A helical minibinder against a CHRD domain-containing protein

The surface covered by the binder comprised one face of a helix and the neighboring strands and loops of a CHRD domain-containing protein from a Gemmatimonadota bacterium. The helix offered mostly alanine, serine and leucine, while valines, a glutamine and an aspartate lay beside it. All structures and binding effects described here were model predictions, and experiments might show otherwise.

Target sequence: MRRRIRLWMAYLAAIVVAGCSDPTPASTIVGSAALVASVQSDLAPPVVFNTQMRSDLEVPACATESKGLAQIMILQDGTIKALAVINNKGDESVRFGHIHHRLSGQASGPIIWWLTTPVGTNLHLTDRHIEVRNEGVFVANPHFATAAQALSELLSHPGDFYVNFHSDICPAGFARGFLP

Starting binder, 64 residues: YELTEQEKKDNEELKERMKKIFEKKLAANPGSKQHRYIYEQIPKIVDKALERGAREAAEAAAAR

Predicted complex (target, then binder):
Amino acid sequence: MRRRIRLWMAYLAAIVVAGCSDPTPASTIVGSAALVASVQSDLAPPVVFNTQMRSDLEVPACATESKGLAQIMILQDGTIKALAVINNKGDESVRFGHIHHRLSGQASGPIIWWLTTPVGTNLHLTDRHIEVRNEGVFVANPHFATAAQALSELLSHPGDFYVNFHSDICPAGFARGFLP
Amino acid sequence: YELTEQEKKDNEELKERMKKIFEKKLAANPGSKQHRYIYEQIPKIVDKALERGAREAAEAAAAR
């Protein structure tokens, strides 16, 4: 039960800062009341993507009642912050979770970032409510030559990217959600 | 870590491509504050991503 902490706290911080209602460029904000708010959060508003991870979006679809939510935040300094919350009603043994880049005309795509750590490790998460947090940056890989290229593509075409988690029953993935 | 001349050139071309993409996104949805923020911050976001990605990769390689 403690794994359902305060999804709203992360949302509220991102929503309030990323509300993007009226702040001018970050350089204008530095000398104002926004400077006080930035002591409580990153210095610039994050870019935020929220998605529902559903089993019917997987290919092949996973026959499970497990589903979740993912939030991907991109900070001005290139930091990726990820939060995923899984309602594991289907009793999956969760292995790992990723951001994938689905190429045009493909059903699925390569891993470009790991939500779970250690990278490459099968976890065995079996709780009913699972929370995964991670932060880091993109690094060069066979799919993107530089972190800047990966981040640029994600920011420019978020709908080509999805977050998913994998399980023993559905090793290709049990729930996926595309970035809006 | 020092960027090569080709990496610098590629990074500038990336910024220009992103700028054109976000100009189109803002033309289609002028009220998007997130798209406006990204557009205004393209040079900083892209430069920081390149710098940090290269540093993190170098540190990971050195730890092996």
């Amino acid at each position: 039960m403690r794994r359902r902490i305060r999804l709203w706290m992360a949302y509220l911080a991102a929503i309030v800062v990323a509300g993007c209602s009226d702040p001018t460029p970050a350089s204008t904000i530095v000398g104002s009341a926004a400077l006080v708010a930035s002591v409580q959060s990153d210095l610039a508003p994050p870019v935020v993507f929220n998605t529902q991870m559903r089993s019917d979006l997987e290919v092949p679809a996973c026959a499970t009642e497990s589903k979740g939510l993912a939030q991907i935040m991109i900070l001005q300094d290139g930091t990726i912050k990820a939060l995923a919350v899984i309602n594991n009603k289907g009793d999956e043994s969760v292995r790992f979770g990723h951001i994938h880049h689905r190429l045009s005309g493909q059903a699925s795509g390569p891993i470009i970032w790991w939500l779970t750590t250690p990278v490459g490790t099968n976890l065995h998460l079996t709780d009913r409510h699972i929370e995964v947090r991670n932060e880091g940056v993109f690094v060069a890989n066979p799919h993107f030559a530089t972190a800047a290229q990966a981040l640029s593509e994600l920011l420019s075409h978020p709908g080509d990217f999805y977050v998913n988690f994998h399980s023993d029953i559905c090793p290709a993935g049990f729930a996926r959600g595309f970035l809006p | 870590y020092e960027l090569t001349e080709q990496e610098k050139k590629d990074n500038e071309e990336l910024k220009e491509r992103m700028k054109k993409i976000f100009e189109k996104k803002l033309a289609a949805n002028p009220g998007s504050k997130q798209h406006r923020y990204i557009y205004e911050q393209i040079p900083k976001i892209v430069d920081k991503a390149l710098e940090r990605g290269a540093r993190e990769a170098a540190e990971a390689a050195a730890a092996r």

The binder's first helix laid L14, M18, I21, F22 and K25 along the target helix, from A148 to S156. Its second helix ran from Q34, beside target V47, past target Q76 and D77 to E56, beside target V137. Each variant was made from the best design so far, the incumbent, and compared with it. Substitution positions always refer to the binder.

The first variant, L to A at position 14, was predicted to weaken binding greatly. The leucine had rested against target A148, Q149 and S152, and with alanine the binder could not be placed reliably. In this background, a methyl group probably left too much of that patch uncovered.

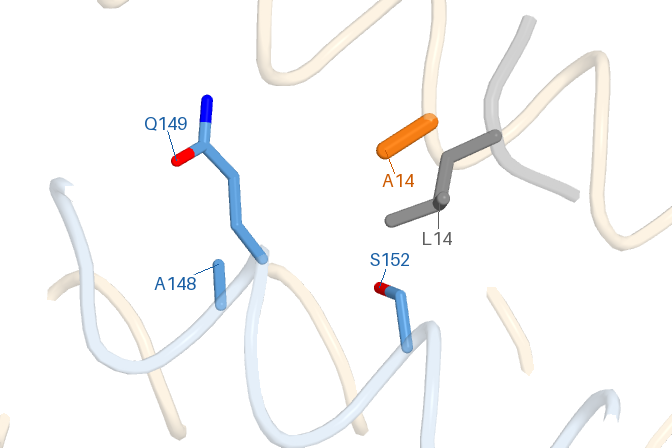
L to A at position 14 beside target A148, Q149 and S152, with the old side chain gray, the new one orange and target residues blue. Only one of the repeated predictions is pictured each time, with dashes for its possible hydrogen bonds; the discussion ignores those that don't recur across predictions.

With E to V at position 40, computed binding went down sharply. This second-helix glutamate had made no lasting target contact, so contacts did not explain the loss of a defined binding mode. Valine's low helix propensity may have contributed.

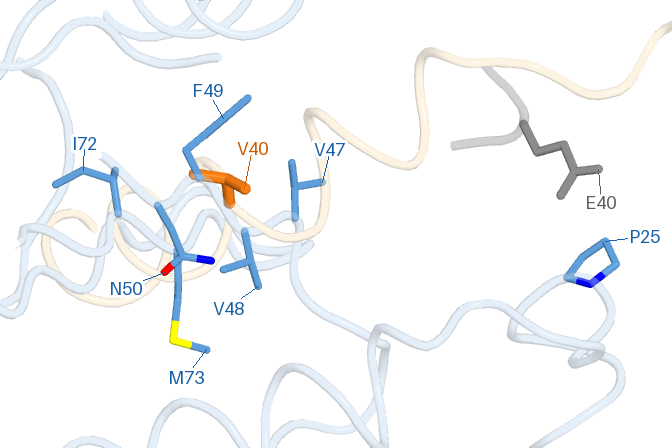
E to V at position 40, overlaid on the incumbent complex near target V47, V48 and F49.

Combining F to L at position 22, K to H at position 44 and R to Y at position 52 was predicted to impair binding. Binder F22 had covered target L155 and S156, K44 had met target Q76, and R52 had formed a salt bridge with target D77 and a hydrogen bond to T79. The binder relocated, with its new tyrosine against target F178, L179 and P180. Loss of the charge pair was one plausible cause.

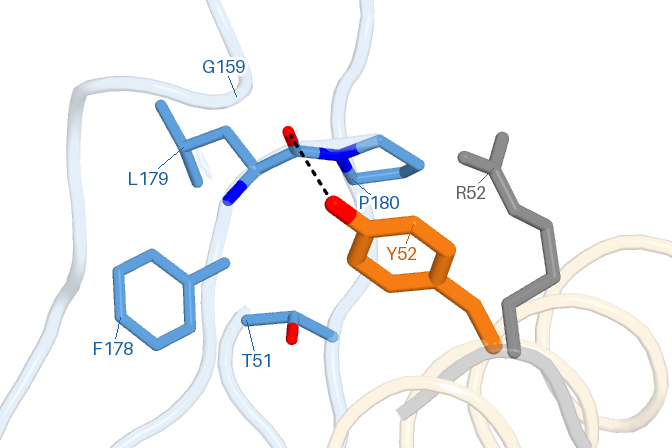
R to Y at position 52, overlaid near target F178, L179 and P180.

M to Q at position 18 was predicted to diminish binding severely. Methionine had lain against target S152 and L155, and the variant had no dependable placement. Glutamine is similar in length, which suggested that its polar amide suited the target leucine poorly.

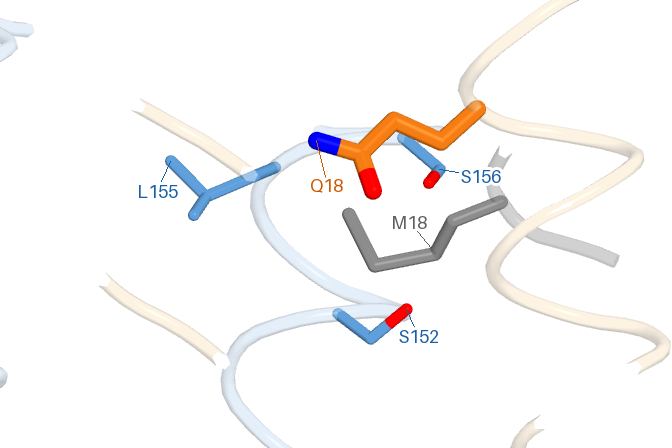
M to Q at position 18 beside target S152, L155 and S156.

When L to Y at position 14 accompanied Y to L at position 37, computed binding fell steeply. Binder Y37 had contacted target P45 and V47 and hydrogen-bonded to the P45 backbone, which a leucine side chain cannot do. That loss, or a bulky ring against the target helix, could explain why no convincing complex emerged.

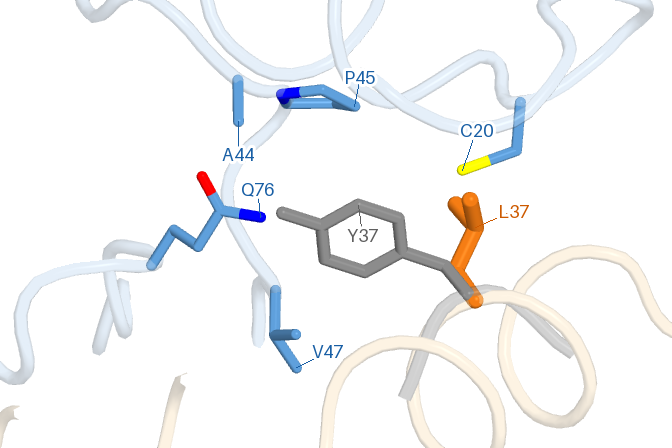
Y to L at position 37, overlaid on the incumbent complex near target P45 and V47.

R to S at position 52 with E to A at position 56 was predicted to weaken binding greatly. Both original residues had reached target V137, and serine could not replace the arginine's salt bridge to target D77. The binder shifted, leaving its S52 without a steady partner and its A56 grazing target L57.

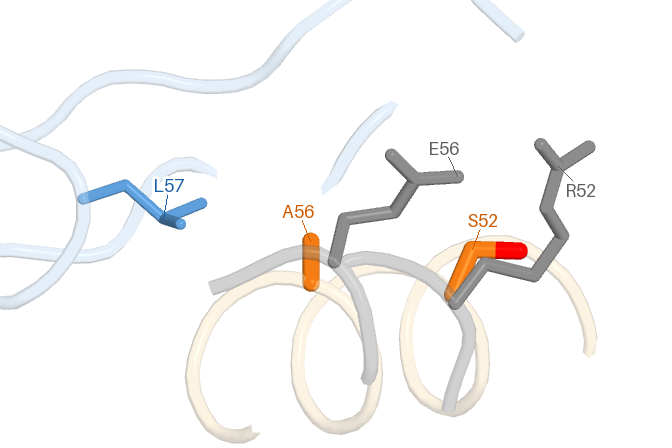
R to S at position 52 and E to A at position 56, overlaid near target L57.

The next variant joined M to H at position 18, K to F at position 33 and K to Y at position 44, and computed binding dropped heavily. Its placement was uncertain. Binder K33 had held no steady contact, so suspicion fell more on the polar histidine near target L155 or the large tyrosine near target Q76, though neither was tested alone.

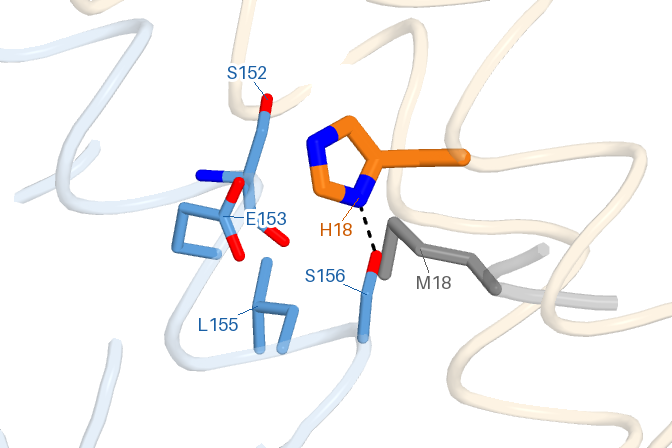
M to H at position 18 beside target S152, L155 and S156.

Together, L to Y at position 14, F to E at position 22 and K to G at position 44 were predicted to impair binding severely. No clear binding mode remained. A carboxylate replaced the ring that had covered target L155, glycine may have loosened the second helix, and tyrosine may have crowded target A148 and S152.

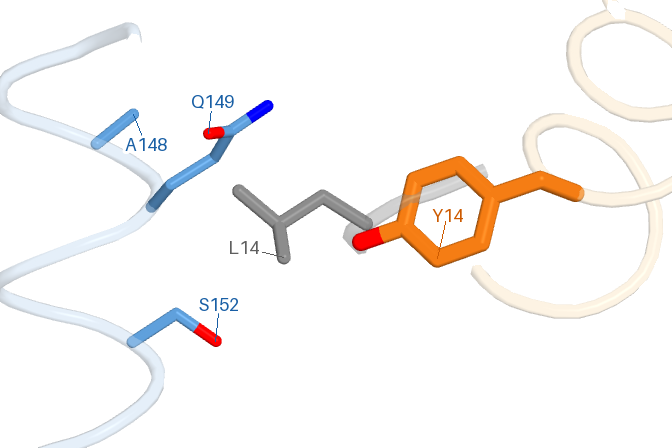
L to Y at position 14, overlaid on the incumbent complex near target A148, Q149 and S152.

A to M at position 49 sent computed binding far down. The alanine had sat directly against target A148, and with methionine the binder found no reliable position. The two chains probably approached too closely there to admit a long side chain.

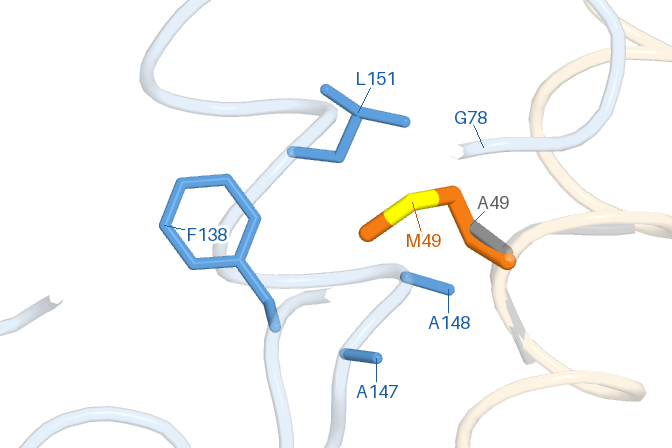
A to M at position 49, overlaid on the incumbent complex near target A147, A148 and L151.

E to F at position 56 was predicted to diminish binding greatly. Glutamate had leaned on target V137, whereas phenylalanine met target L57 and F178 in a different binding mode. The exposed ring may have favored a competing hydrophobic patch.

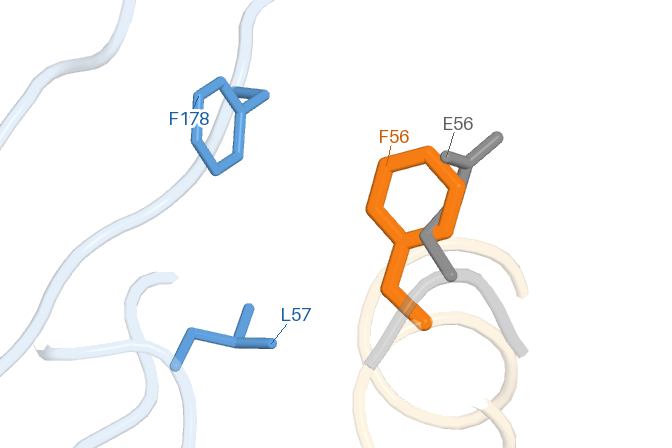
E to F at position 56, overlaid near target L57 and F178.

K to E at position 33, Q to E at position 34 and R to E at position 52 were jointly predicted to weaken binding. Binder Q34 had touched target V47 and hydrogen-bonded to the V48 backbone. In the rearranged complex, binder E34 met target M73 and paired with K81, while binder E52 had no steady partner. Repulsion from target D77 plausibly disfavored the original arrangement.

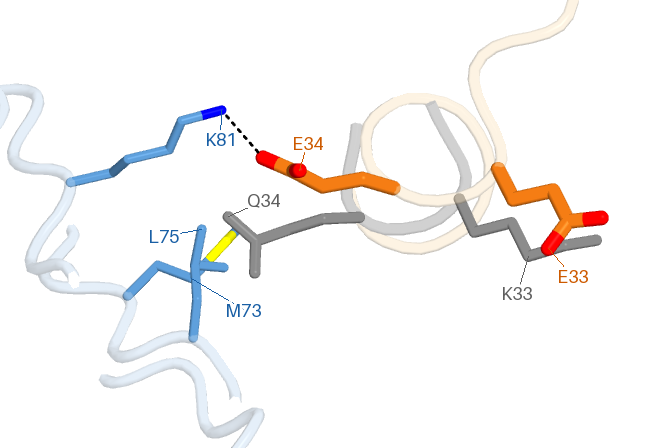
K to E at position 33 and Q to E at position 34, overlaid near target M73 and K81.

After A to F at position 49, computed binding went down sharply. The close contact with target A148 gave way to an ill-defined complex, as it had with methionine, supporting the inference that space was limited.

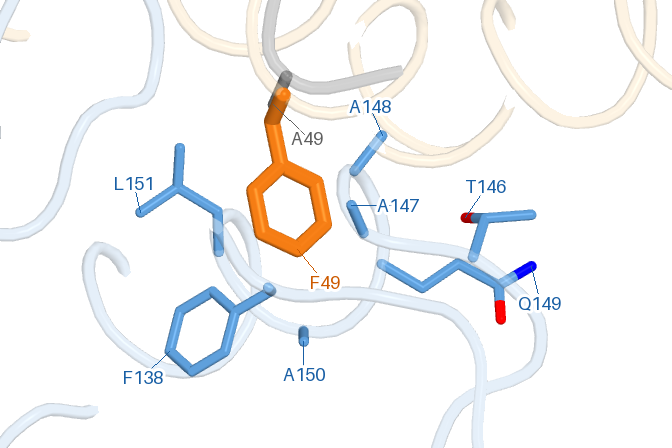
A to F at position 49, overlaid on the incumbent complex near target F138, A148 and L151.

A to K at position 27 with Q to N at position 41 was predicted to improve binding. Position 27 had no steady target contact before or after, and the shorter asparagine gave up glutamine's hydrogen bond to target Q76. The contacts therefore did not explain the gain. Both substitutions passed into the new incumbent.

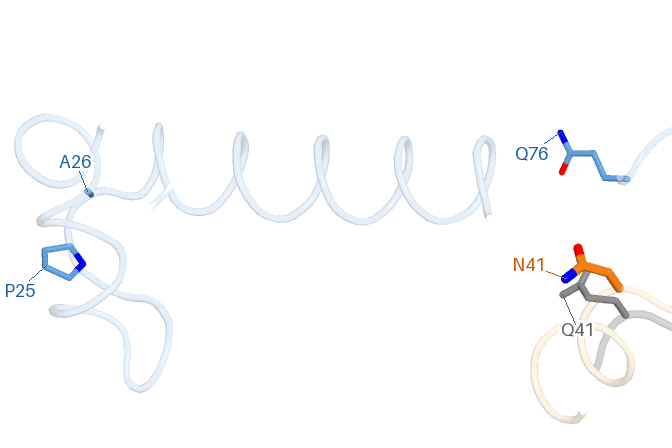
Q to N at position 41 near target P25, A26 and Q76.

Pairing I to L at position 21 with I to R at position 45 was predicted to impair binding severely. Binder I21 had rested on target S156, and binder I45 had brushed target Q76, L151 and L155. The variant could not be placed with confidence, perhaps because a long, charged arginine fitted badly beside those leucines.

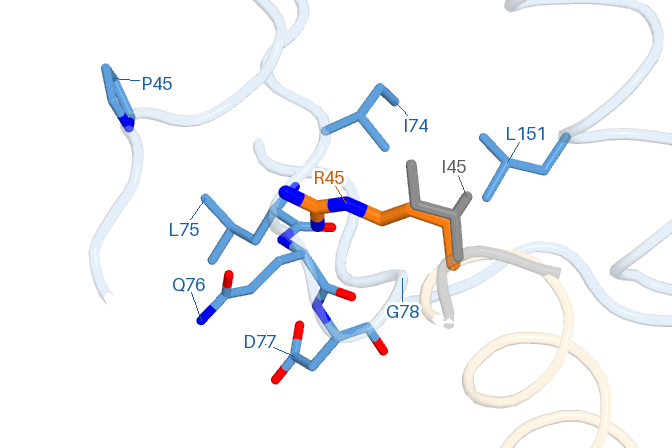
I to R at position 45, overlaid on the incumbent complex near target Q76 and L151.

Y to F at position 37, K to S at position 44 and A to S at position 49 left computed binding essentially unchanged. Phenylalanine kept the incumbent tyrosine's contacts with target A44, V47 and Q76, suggesting that the hydroxyl was dispensable. Binder S44 hydrogen-bonded to the backbone of target Q76, binder S49 did so with target A147 and A148, and binder N41 gained contact with Q76. The new bonds may only have repaid the cost of displacing water, and the incumbent was retained.

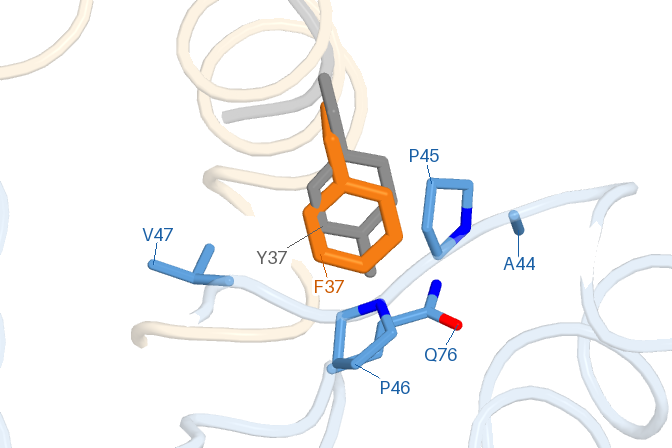
Y to F at position 37 beside target A44, V47 and Q76.

K to I at position 44 was predicted to strengthen binding. Lysine had only skimmed target Q76 in the incumbent, whereas isoleucine settled against it. A compact, less flexible hydrocarbon probably covered the glutamine more effectively. This variant became the incumbent.

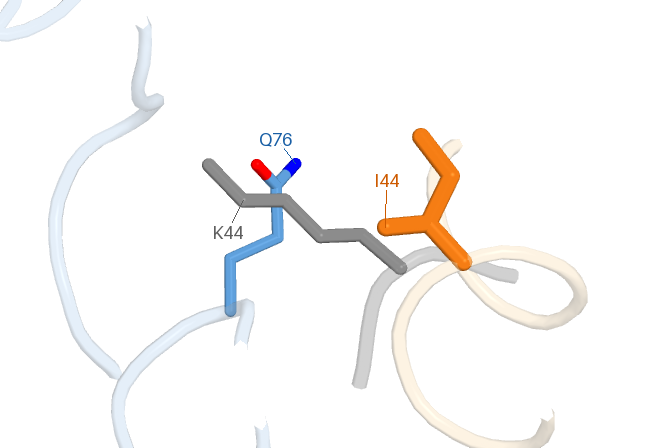
K to I at position 44 beside target Q76.

With I to L at position 21, K to I at position 25 and E to I at position 56, computed binding fell steeply. Binder I21 and K25 had both met target S156, the lysine hydrogen-bonding to its backbone. Their replacements moved to target L83, and position 56 exchanged target V137 for L57. Losing the polar anchor while adding hydrophobic surface may have encouraged the move.

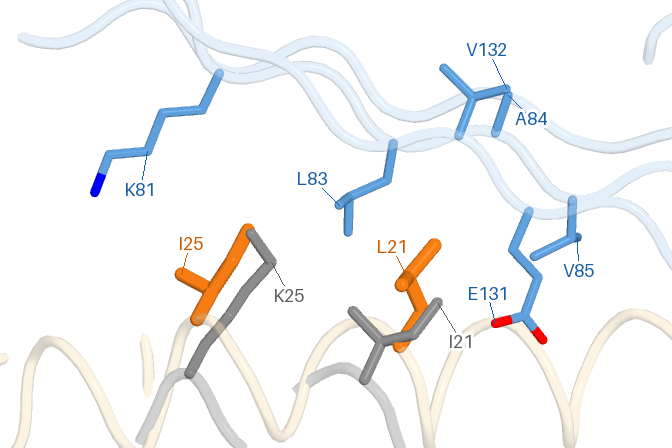
I to L at position 21 and K to I at position 25, overlaid near target L83 and E131.

D to L at position 10, L to A at position 14 and V to L at position 46 were together predicted to boost binding. Position 10, previously without a steady partner, now grazed target A145 and T146, while binder A14 kept only a light touch on target S152. Where valine had scarcely reached target A148, binder L46 lay against both A148 and S152. Since the alanine alone had been so damaging in the starting design, L46 plausibly took over the patch vacated by L14, although no variant isolated its role. All three substitutions were kept.

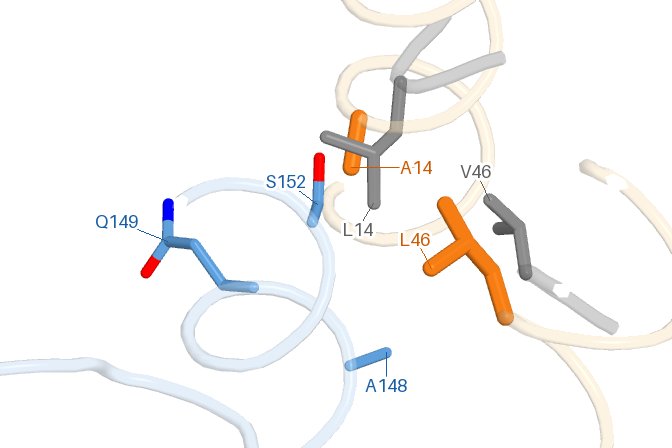
L to A at position 14 and V to L at position 46 beside target A148, Q149 and S152.

This last variant was the best design overall, with computed binding far above that of the start. Its new residues were L10, A14, K27, N41, I44 and L46.

Final sequence: YELTEQEKKLNEEAKERMKKIFEKKLKANPGSKQHRYIYENIPIILDKALERGAREAAEAAAAR

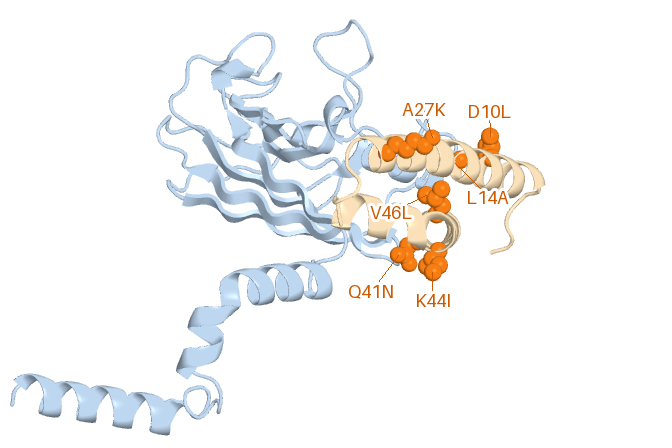
The final complex, with the target pale blue, the binder pale orange and side chains that differ from the start as orange spheres.

Against the target helix, the predictions favored closely fitted nonpolar side chains. Binder M18, I21, F22, I38 and I45 covered the stretch from target L151 to S156, and a leucine covered target A148 and S152, from position 14 at first and position 46 in the end. Position 49 called for a small residue, alanine or possibly serine. Beside the helix, they favored isoleucine at position 44 against target Q76 and accepted either tyrosine or phenylalanine at position 37 over target V47.

The favored designs also retained polar anchors: binder K25 to the backbone of target S156, binder Q34 to that of target V48, and binder R52 to target D77 and T79. In the final complex, binder N41 hydrogen-bonded to target Q76 as well. The predictions argued against bulk at position 49, polar residues at 18, valine at 40 and hydrophobic replacements for E56. On the less direct evidence of combined substitutions, they also disfavored a charge at position 22 or 45 and the removal of R52.